Scientist: The target is the bacterial nucleoid-associated protein DCY42_04440: MKRGGLPKGMAQQIQAMQQKLQQAQQELAKAEVTGSAGGGVVKVTLRGDQTCTKVEIAPEMLADADHEMLQDLVLAAFNQAQEAMAQLTAEKLGPFSSALGM

The starting design is an 80-residue minibinder: SDEMRELAELAEESGFFEFLERFAPDSPRFRELRDQFREAIEEGDFEEAMRYAFQAALEAGMGMFEALQQLFRFMRRVLD

A model of the two together, with the target as the first chain:
């Protein structure tokens, strides 16, 4: 099957890219991002392995809160954290997509 | 470039799209990407071919990391 016609070292280059990709995944899995809403009254922190590690709600939000407003703020903070994680993922993986000509 | 031609041909030979069909068998967008990939290979536009392969993996529901990992995995299999 035509493998002898490929550039020498191609398999080694792909393997090296795989190793670097695994390293980037490990770094990403440990990374944390924080999303916030309501000027910081709700904050959500996510880790790269999709674990939510912290939720912070300002105490004054609980004193007289409209529960629907609190629900909206938690949703917004979580979605902002998810977008931050998606951006970090794209930044860590961008070099690999560039190496493939993408 | 010659490297992109080689990578695109490896992706085609690896059965990568057949693997992806298990995850998105009824997606018109996936089938369009597969056809665009094959057309790009025939036209010698190998950079575009690789973009279509990556986009197809995303359309199949893979995240960016998983798509890259699976693409590399399949290409290595052909080289072994």
């Amino acid at each position: 099957m035509k493998r002898g016609g490929l550039p020498k070292g191609m398999a080694q280059q792909i393997q090296a890219m795989q190793q670097k990709l695994q390293q980037a995944q490990q770094e990403l899995a440990k990374a944390e991002v924080t999303g916030s809403a309501g000027g910081g009254v709700v904050k959500v922190t996510l880790r790269g392995d999709q674990t939510c590690t912290k939720v912070e709600i300002a105490p004054e939000m609980l004193a007289d809160a409209d529960h629907e407003m609190l629900q909206d703020l938690v949703l917004a903070a979580f979605n902002q954290a998810q977008e931050a994680m998606a951006q970090l993922t794209a930044e860590k993986l961008g070099p690999f997509s560039s190496a493939l000509g993408m | 470039s010659d490297e992109m031609r080689e990578l695109a041909e490896l992706a085609e030979e690896s059965g990568f799209f057949e693997f992806l069909e298990r995850f998105a068998p009824d997606s018109p967008r996936f089938r369009e990407l597969r056809d665009q990939f094959r057309e790009a290979i025939e036209e010698g536009d190998f950079e575009e071919a690789m973009r279509y392969a990556f986009q197809a993996a995303l359309e199949a529901g893979m995240g960016m990391f998983e798509a890259l990992q699976q693409l590399f995995r399949f290409m290595r299999r052909v080289l072994d």

What is the site like?

Colleague: It takes in two helical stretches of the target, M10 to Q25 and L93 to L100, with loop residues near either end of the chain. The starting design has no reliably predicted position on it. All structures and outcomes here come from computation, not from measurement.

Scientist: The first trial makes E6L and E13D in binder helix 1, with L68F and F72V in helix 5. What happens?

Colleague: With no original contacts to go on, the comparison shows reduced predicted binding. The variant cannot be placed reliably either, so contacts offer no explanation.

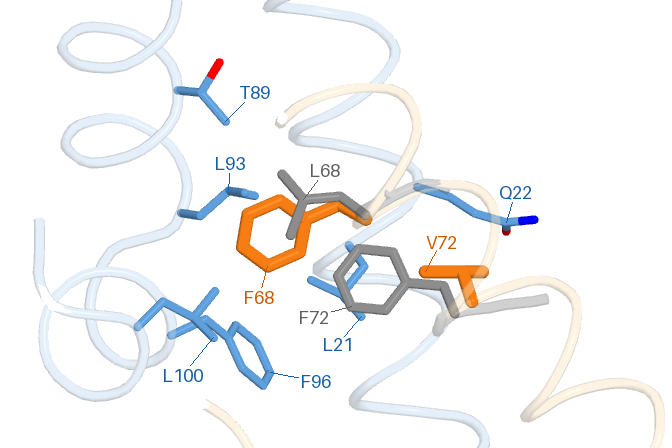
L68F and F72V near target L21, F96 and L100, with the old binder laid onto the new pose, old side chains gray, new ones orange and target residues blue. Here and below, any dashes link polar atoms that lie close in one sampled model; some don't hold up in repeat predictions, and the text doesn't count them.

Scientist: What about R51Y, in helix 4?

Colleague: Predicted binding is essentially unchanged. The tyrosine only grazes target M102, and the starting design remains the template, the best design so far.

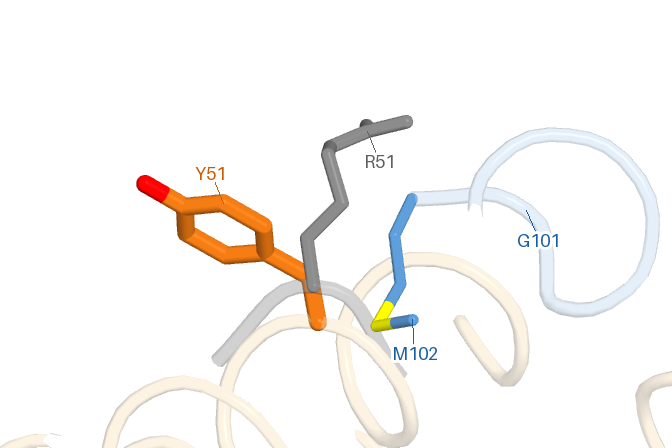
R51Y beside target G101 and M102.

Scientist: And E13A, M50H, F65L and R76Y together?

Colleague: That is a poorer predicted binder, still without a dependable placement.

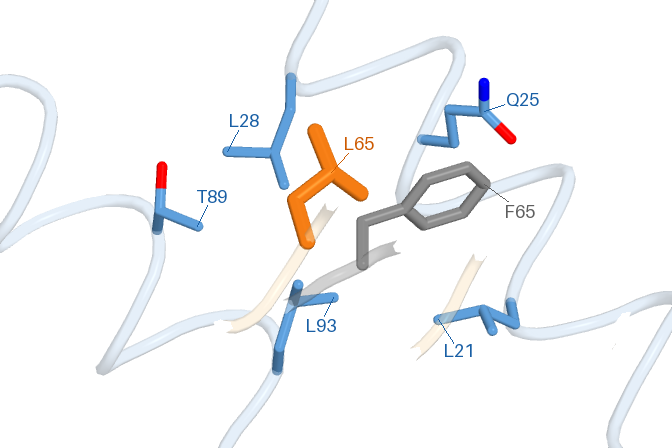
F65L with target L21, Q25 and L93.

Scientist: How do L10D, F65H, M75V and L79D fare?

Colleague: They give a predicted loss. Replacing leucines with aspartates could destabilize the helices, but there is no trustworthy interface to interpret.

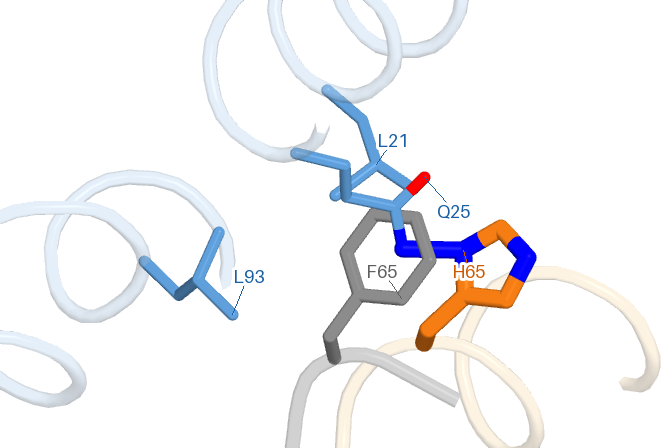
F65H near target L21, Q25 and L93.

Scientist: Next are Q69L, F72V, R76K and V78W, all in helix 5.

Colleague: Predicted binding is reduced. The placement stays uncertain, and so does the cause.

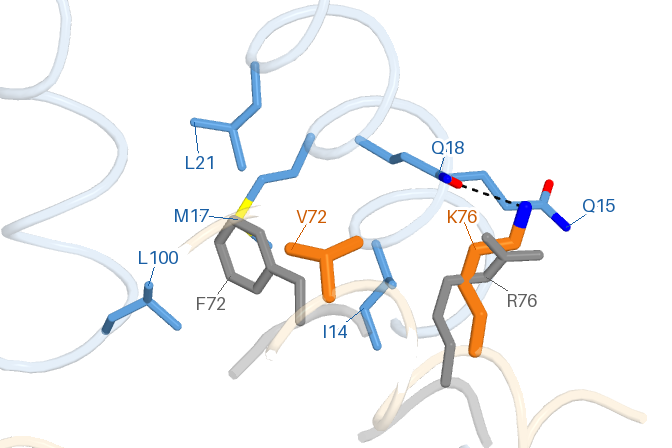
F72V and R76K alongside target I14, Q15, M17 and Q18.

Scientist: What does E6H do alone?

Colleague: The glutamate has no assignable contacts. Replacing it improves predicted binding, and this becomes the template. The binder now has a defined position, with its H6 lying against target G5, L6, P7 and M10 and hydrogen-bonding to the G5 backbone. A ring that both packs and hydrogen-bonds plausibly anchors this loop.

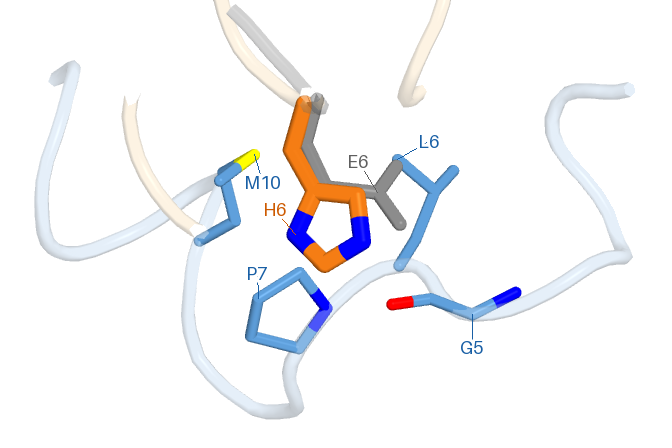
E6H with target G5, L6, P7 and M10.

Scientist: On that template, what about F54W and F65H?

Colleague: Binder F54, in helix 4, rests on target M102, and binder F65 on target L21, A24, Q25, L28 and L93. The pair brings a predicted loss, and the defined placement disappears. Tryptophan may be too bulky, or histidine too polar for that leucine-rich patch.

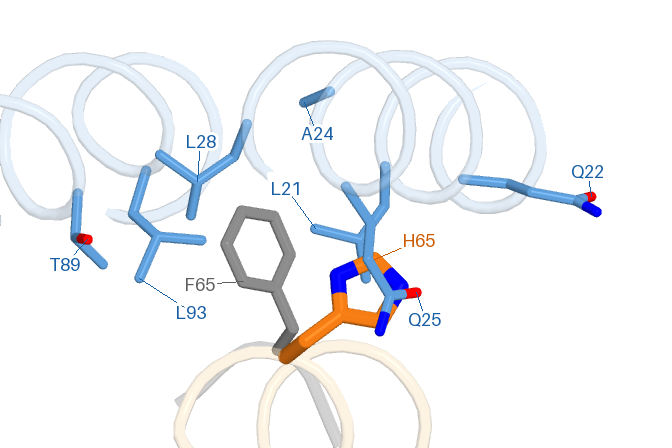
F65H near target L21, Q25, L28 and L93, with the variant laid onto the earlier design's pose.

Scientist: And L7A with R76A?

Colleague: Binder L7 brushes target A99 and L100, while binder R76 lies against target I14 and Q15 and hydrogen-bonds to Q18. Predicted binding is reduced, with no reliable arrangement left. Alanine probably removes useful packing or polar contact, though either mutation could be responsible.

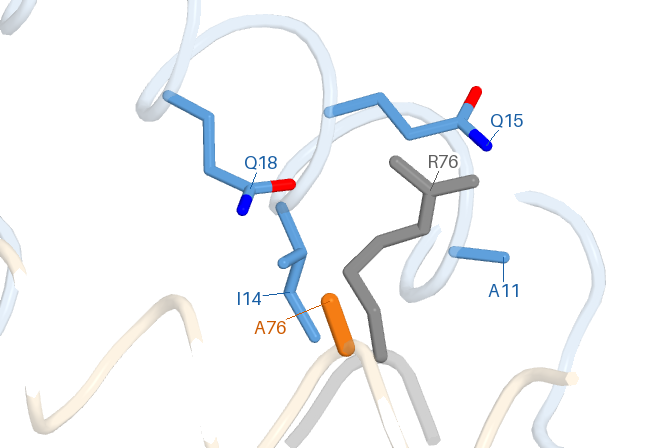
R76A beside target I14, Q15 and Q18.

Scientist: Suppose E9A is paired with F54W.

Colleague: Binder E9 only skims target M1, and binder F54 meets target M102. This is a poorer predicted binder that cannot be placed with confidence. Both trials containing F54W end this way, which casts suspicion on tryptophan without isolating it.

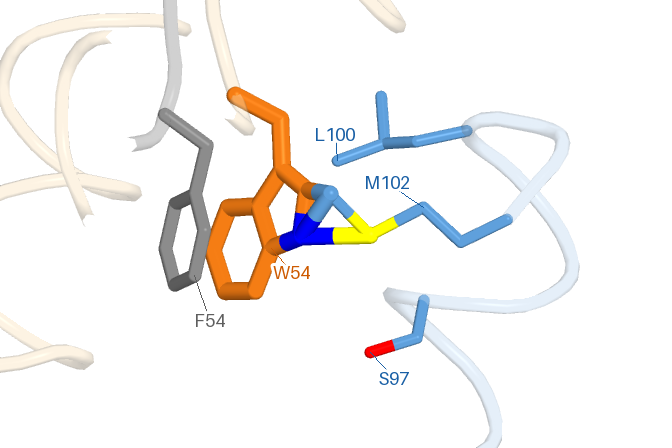
F54W with target S97, L100 and M102.

Scientist: What about F54M alone, at that same contact with target M102?

Colleague: It is a predicted gain and is carried forward. Methionine touches the same partner, so the contacts alone don't explain it. Its flexible chain may fit more comfortably than a rigid ring.

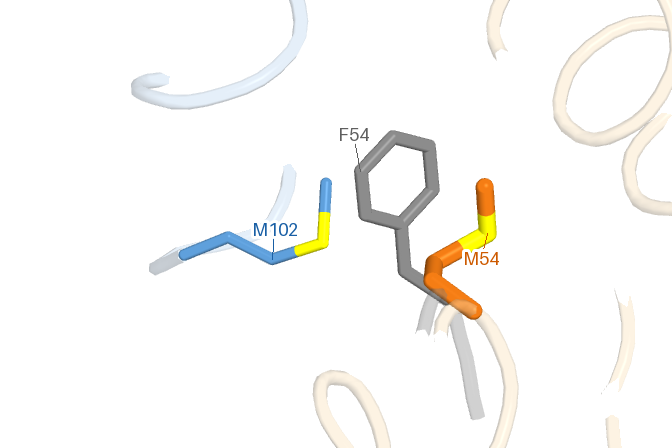
F54M next to target M102.

Scientist: Then come L7F, R38E, F72L and L79A.

Colleague: In this template, binder L7 touches target I14, and R38 in binder helix 3 has no consistent partner. Binder F72 covers target I14, M17, Q18, L21 and L100, and binder L79 meets target M10 and A11. Predicted binding is improved, so all four stay.

The new F7 reaches target M10, I14, M17 and L100. The smaller L72 keeps target I14, M17 and Q18, binder A79 keeps target A11, and binder E38 makes no lasting contact. The backbone of binder V78 also gains a hydrogen bond to target R3. Shifting bulk from helix 5 to helix 1 may seat the binder better, but no single mutation can take the credit.

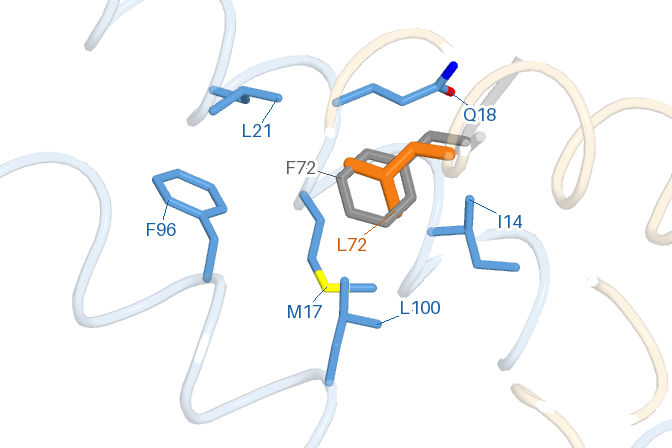
F72L among target I14, M17, Q18, L21 and L100.

Scientist: What follows from E3T, M64L, R76K and V78A?

Colleague: Binder E3 hydrogen-bonds to target Q13, and binder M64 touches target L93. Binder R76 contacts target I14 and Q15 and hydrogen-bonds to Q15 and Q18, while binder V78 has that backbone bond to target R3. The result is a better predicted binder and the new template.

Now binder T3 just grazes target Q13, binder L64 keeps target L93, binder K76 rests on target A11 and Q15, and binder A78 has no regular partner. Those hydrogen bonds are gone, and binder Q69 loses its packing on target L21 and its bond to Q25. The contacts don't account for the gain, but they suggest these bonds are dispensable.

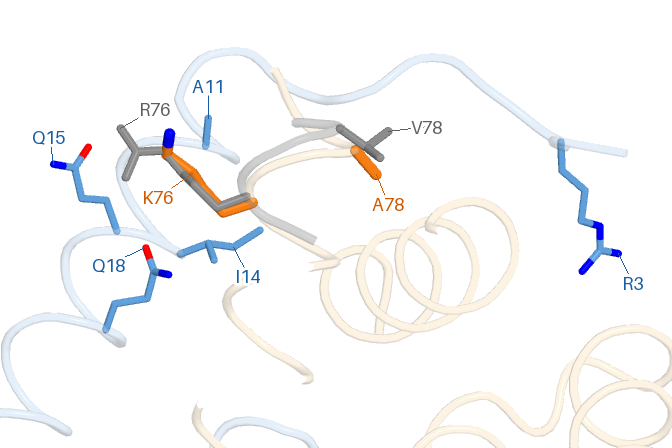
R76K and V78A with target R3, A11, Q15 and Q18.

Scientist: How about F65Y and Q69K?

Colleague: Binder F65 sits against target L21 and Q25, and binder Q69 lightly touches target L21 and Q22. Predicted binding improves, and both are kept. Tyrosine retains the ring's partners, while lysine only brushes target L21. A hydroxyl might suit the polar edge at Q25, though no new contact shows this.

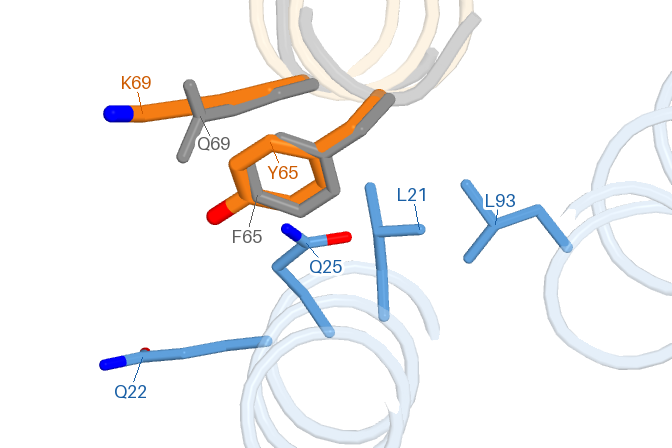
F65Y and Q69K near target L21, Q22 and Q25.

Scientist: And M4I with D80Q?

Colleague: Binder M4, in helix 1, contacts target L100, and the binder's terminal D80 has a backbone hydrogen bond with target R3. The pair yields a predicted gain and joins the template. Isoleucine reaches target L100 and G101, and binder M50 gains contact with target M102. Glutamine loses the R3 bond and merely skims target A11. Closer packing around the target's C-terminal end is a plausible reason.

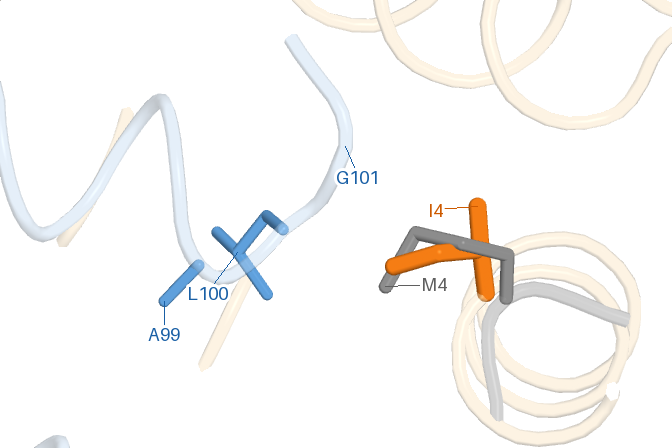
M4I beside target A99, L100 and G101.

Scientist: What do E47L and Y65M do?

Colleague: Binder E47, in helix 4, lies on target G101, and binder Y65 on target L21 and Q25. Predicted binding is reduced, so the template stands. Both replacements keep those partners. The new methionine and binder L68 also reach target L93, and binder K69 packs against target L21 and hydrogen-bonds to Q25. However, binder I4, F7 and M50 lose target G101, M17 and M102, respectively. Contact along helix 5 may come at the cost of more useful packing elsewhere.

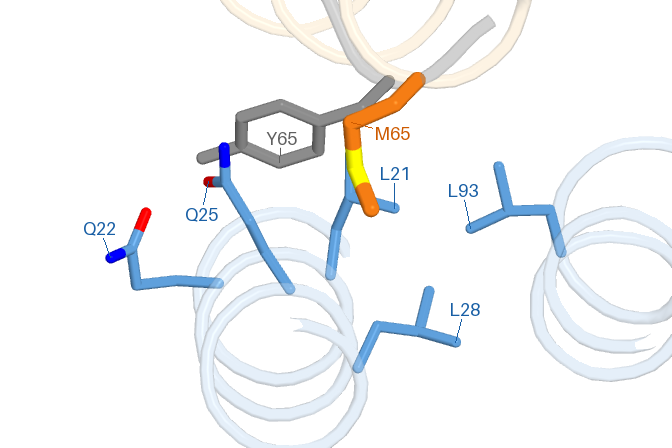
Y65M with target L21, Q25 and L93.

Scientist: Consider L10D, E13K, L68M and A79F.

Colleague: Binder L10 rests on target L6, and binder E13 grazes target R3. Binder L68 meets target L21 and F96, and binder A79 meets target A11. The predicted loss is large, and no dependable placement survives. Aspartate may put a charge against a hydrophobic partner, and phenylalanine may crowd A11, but the effects can't be separated.

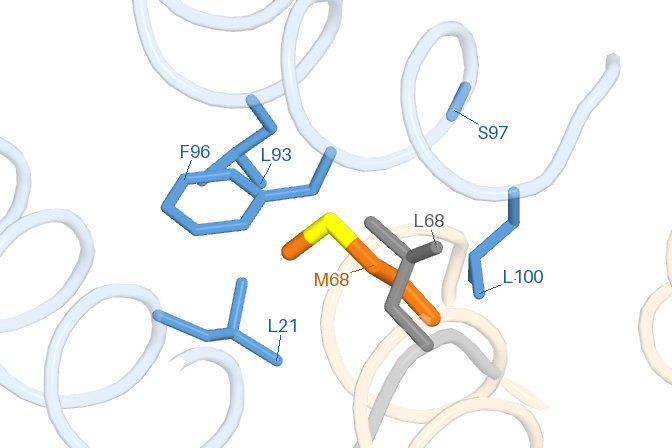
L68M near target L21, L93 and F96, with the variant laid onto the earlier design's pose.

Scientist: What about L10V, M50H, L72F and R73F?

Colleague: Binder L10 touches target L6, and binder M50 touches target L100 and M102. Binder L72 contacts target I14, M17, Q18 and L100, while binder R73 brushes target Q18. This is a far poorer predicted binder, and it is not kept.

Valine only skims target G4, histidine only grazes target S97 and L100, and binder F73 stays marginal at target Q18. Binder F72 gains target L21 and F96 but loses I14. Binder F7 also loses target M10 and M17, and binder R51 loses target M102. Weakened hydrophobic packing in several places is the likely cause.

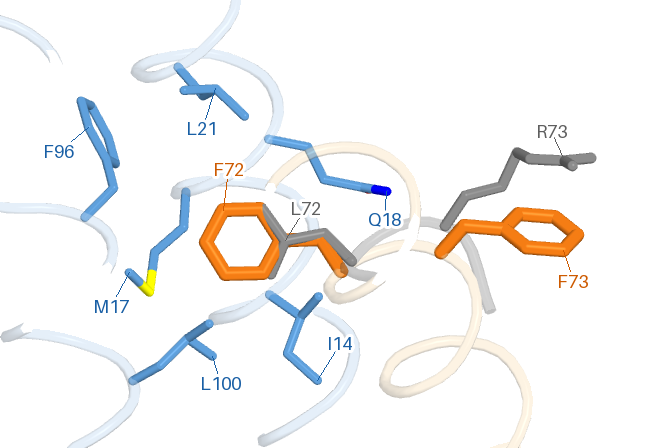
L72F and R73F among target I14, M17, Q18, L21 and F96.

Scientist: Which design is best overall?

Colleague: The template reached with M4I and D80Q, which is a far better predicted binder than the start and has a confidently modelled interface: SDTIRHFAELAEESGFFEFLERFAPDSPRFRELRDQFEEAIEEGDFEEAMRYAMQAALEAGMGLYEALKQLLRFMKRAAQ

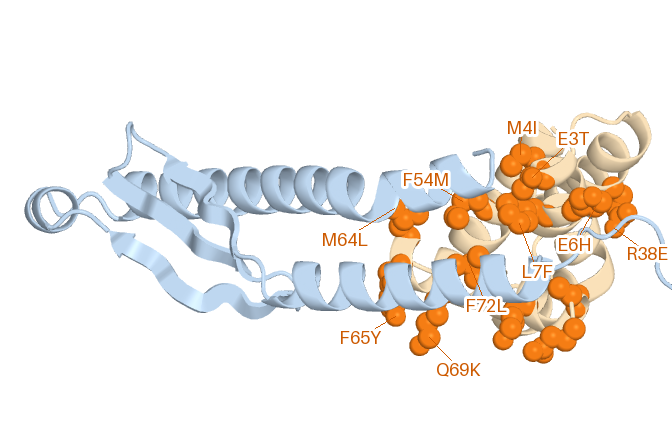
The whole final complex, with the target pale blue, the binder pale orange and side chains that differ from the start as orange spheres.

Scientist: So what does this target want from a binder?

Colleague: The predictions favor a mostly hydrophobic face across helices 1, 4 and 5. The clearest evidence, from single mutations, supports histidine at binder position 6, against the target's G5 to P7 loop, and methionine at 54, against target M102.

Other preferences rest on grouped mutations and modelled contacts. Binder I4, F7, M50 and M75 bring nonpolar side chains to target L100, with the F7 ring also reaching M10 and M17, and binder L10 covers target L6. In helix 5, leucines at 64, 68 and 72 cover target I14, M17, L21, L93 and F96. An aromatic ring at 65 meets target L21 and Q25, a long lysine at 76 meets target I14 and Q15, and a small alanine at 79 meets target A11.

The predictions disfavor combinations with tryptophan at 54, histidine at 50 or 65, aspartate or valine at 10, or alanines at 7 and 76. They also favor preserving this broad packing over adding a hydrogen bond at its expense.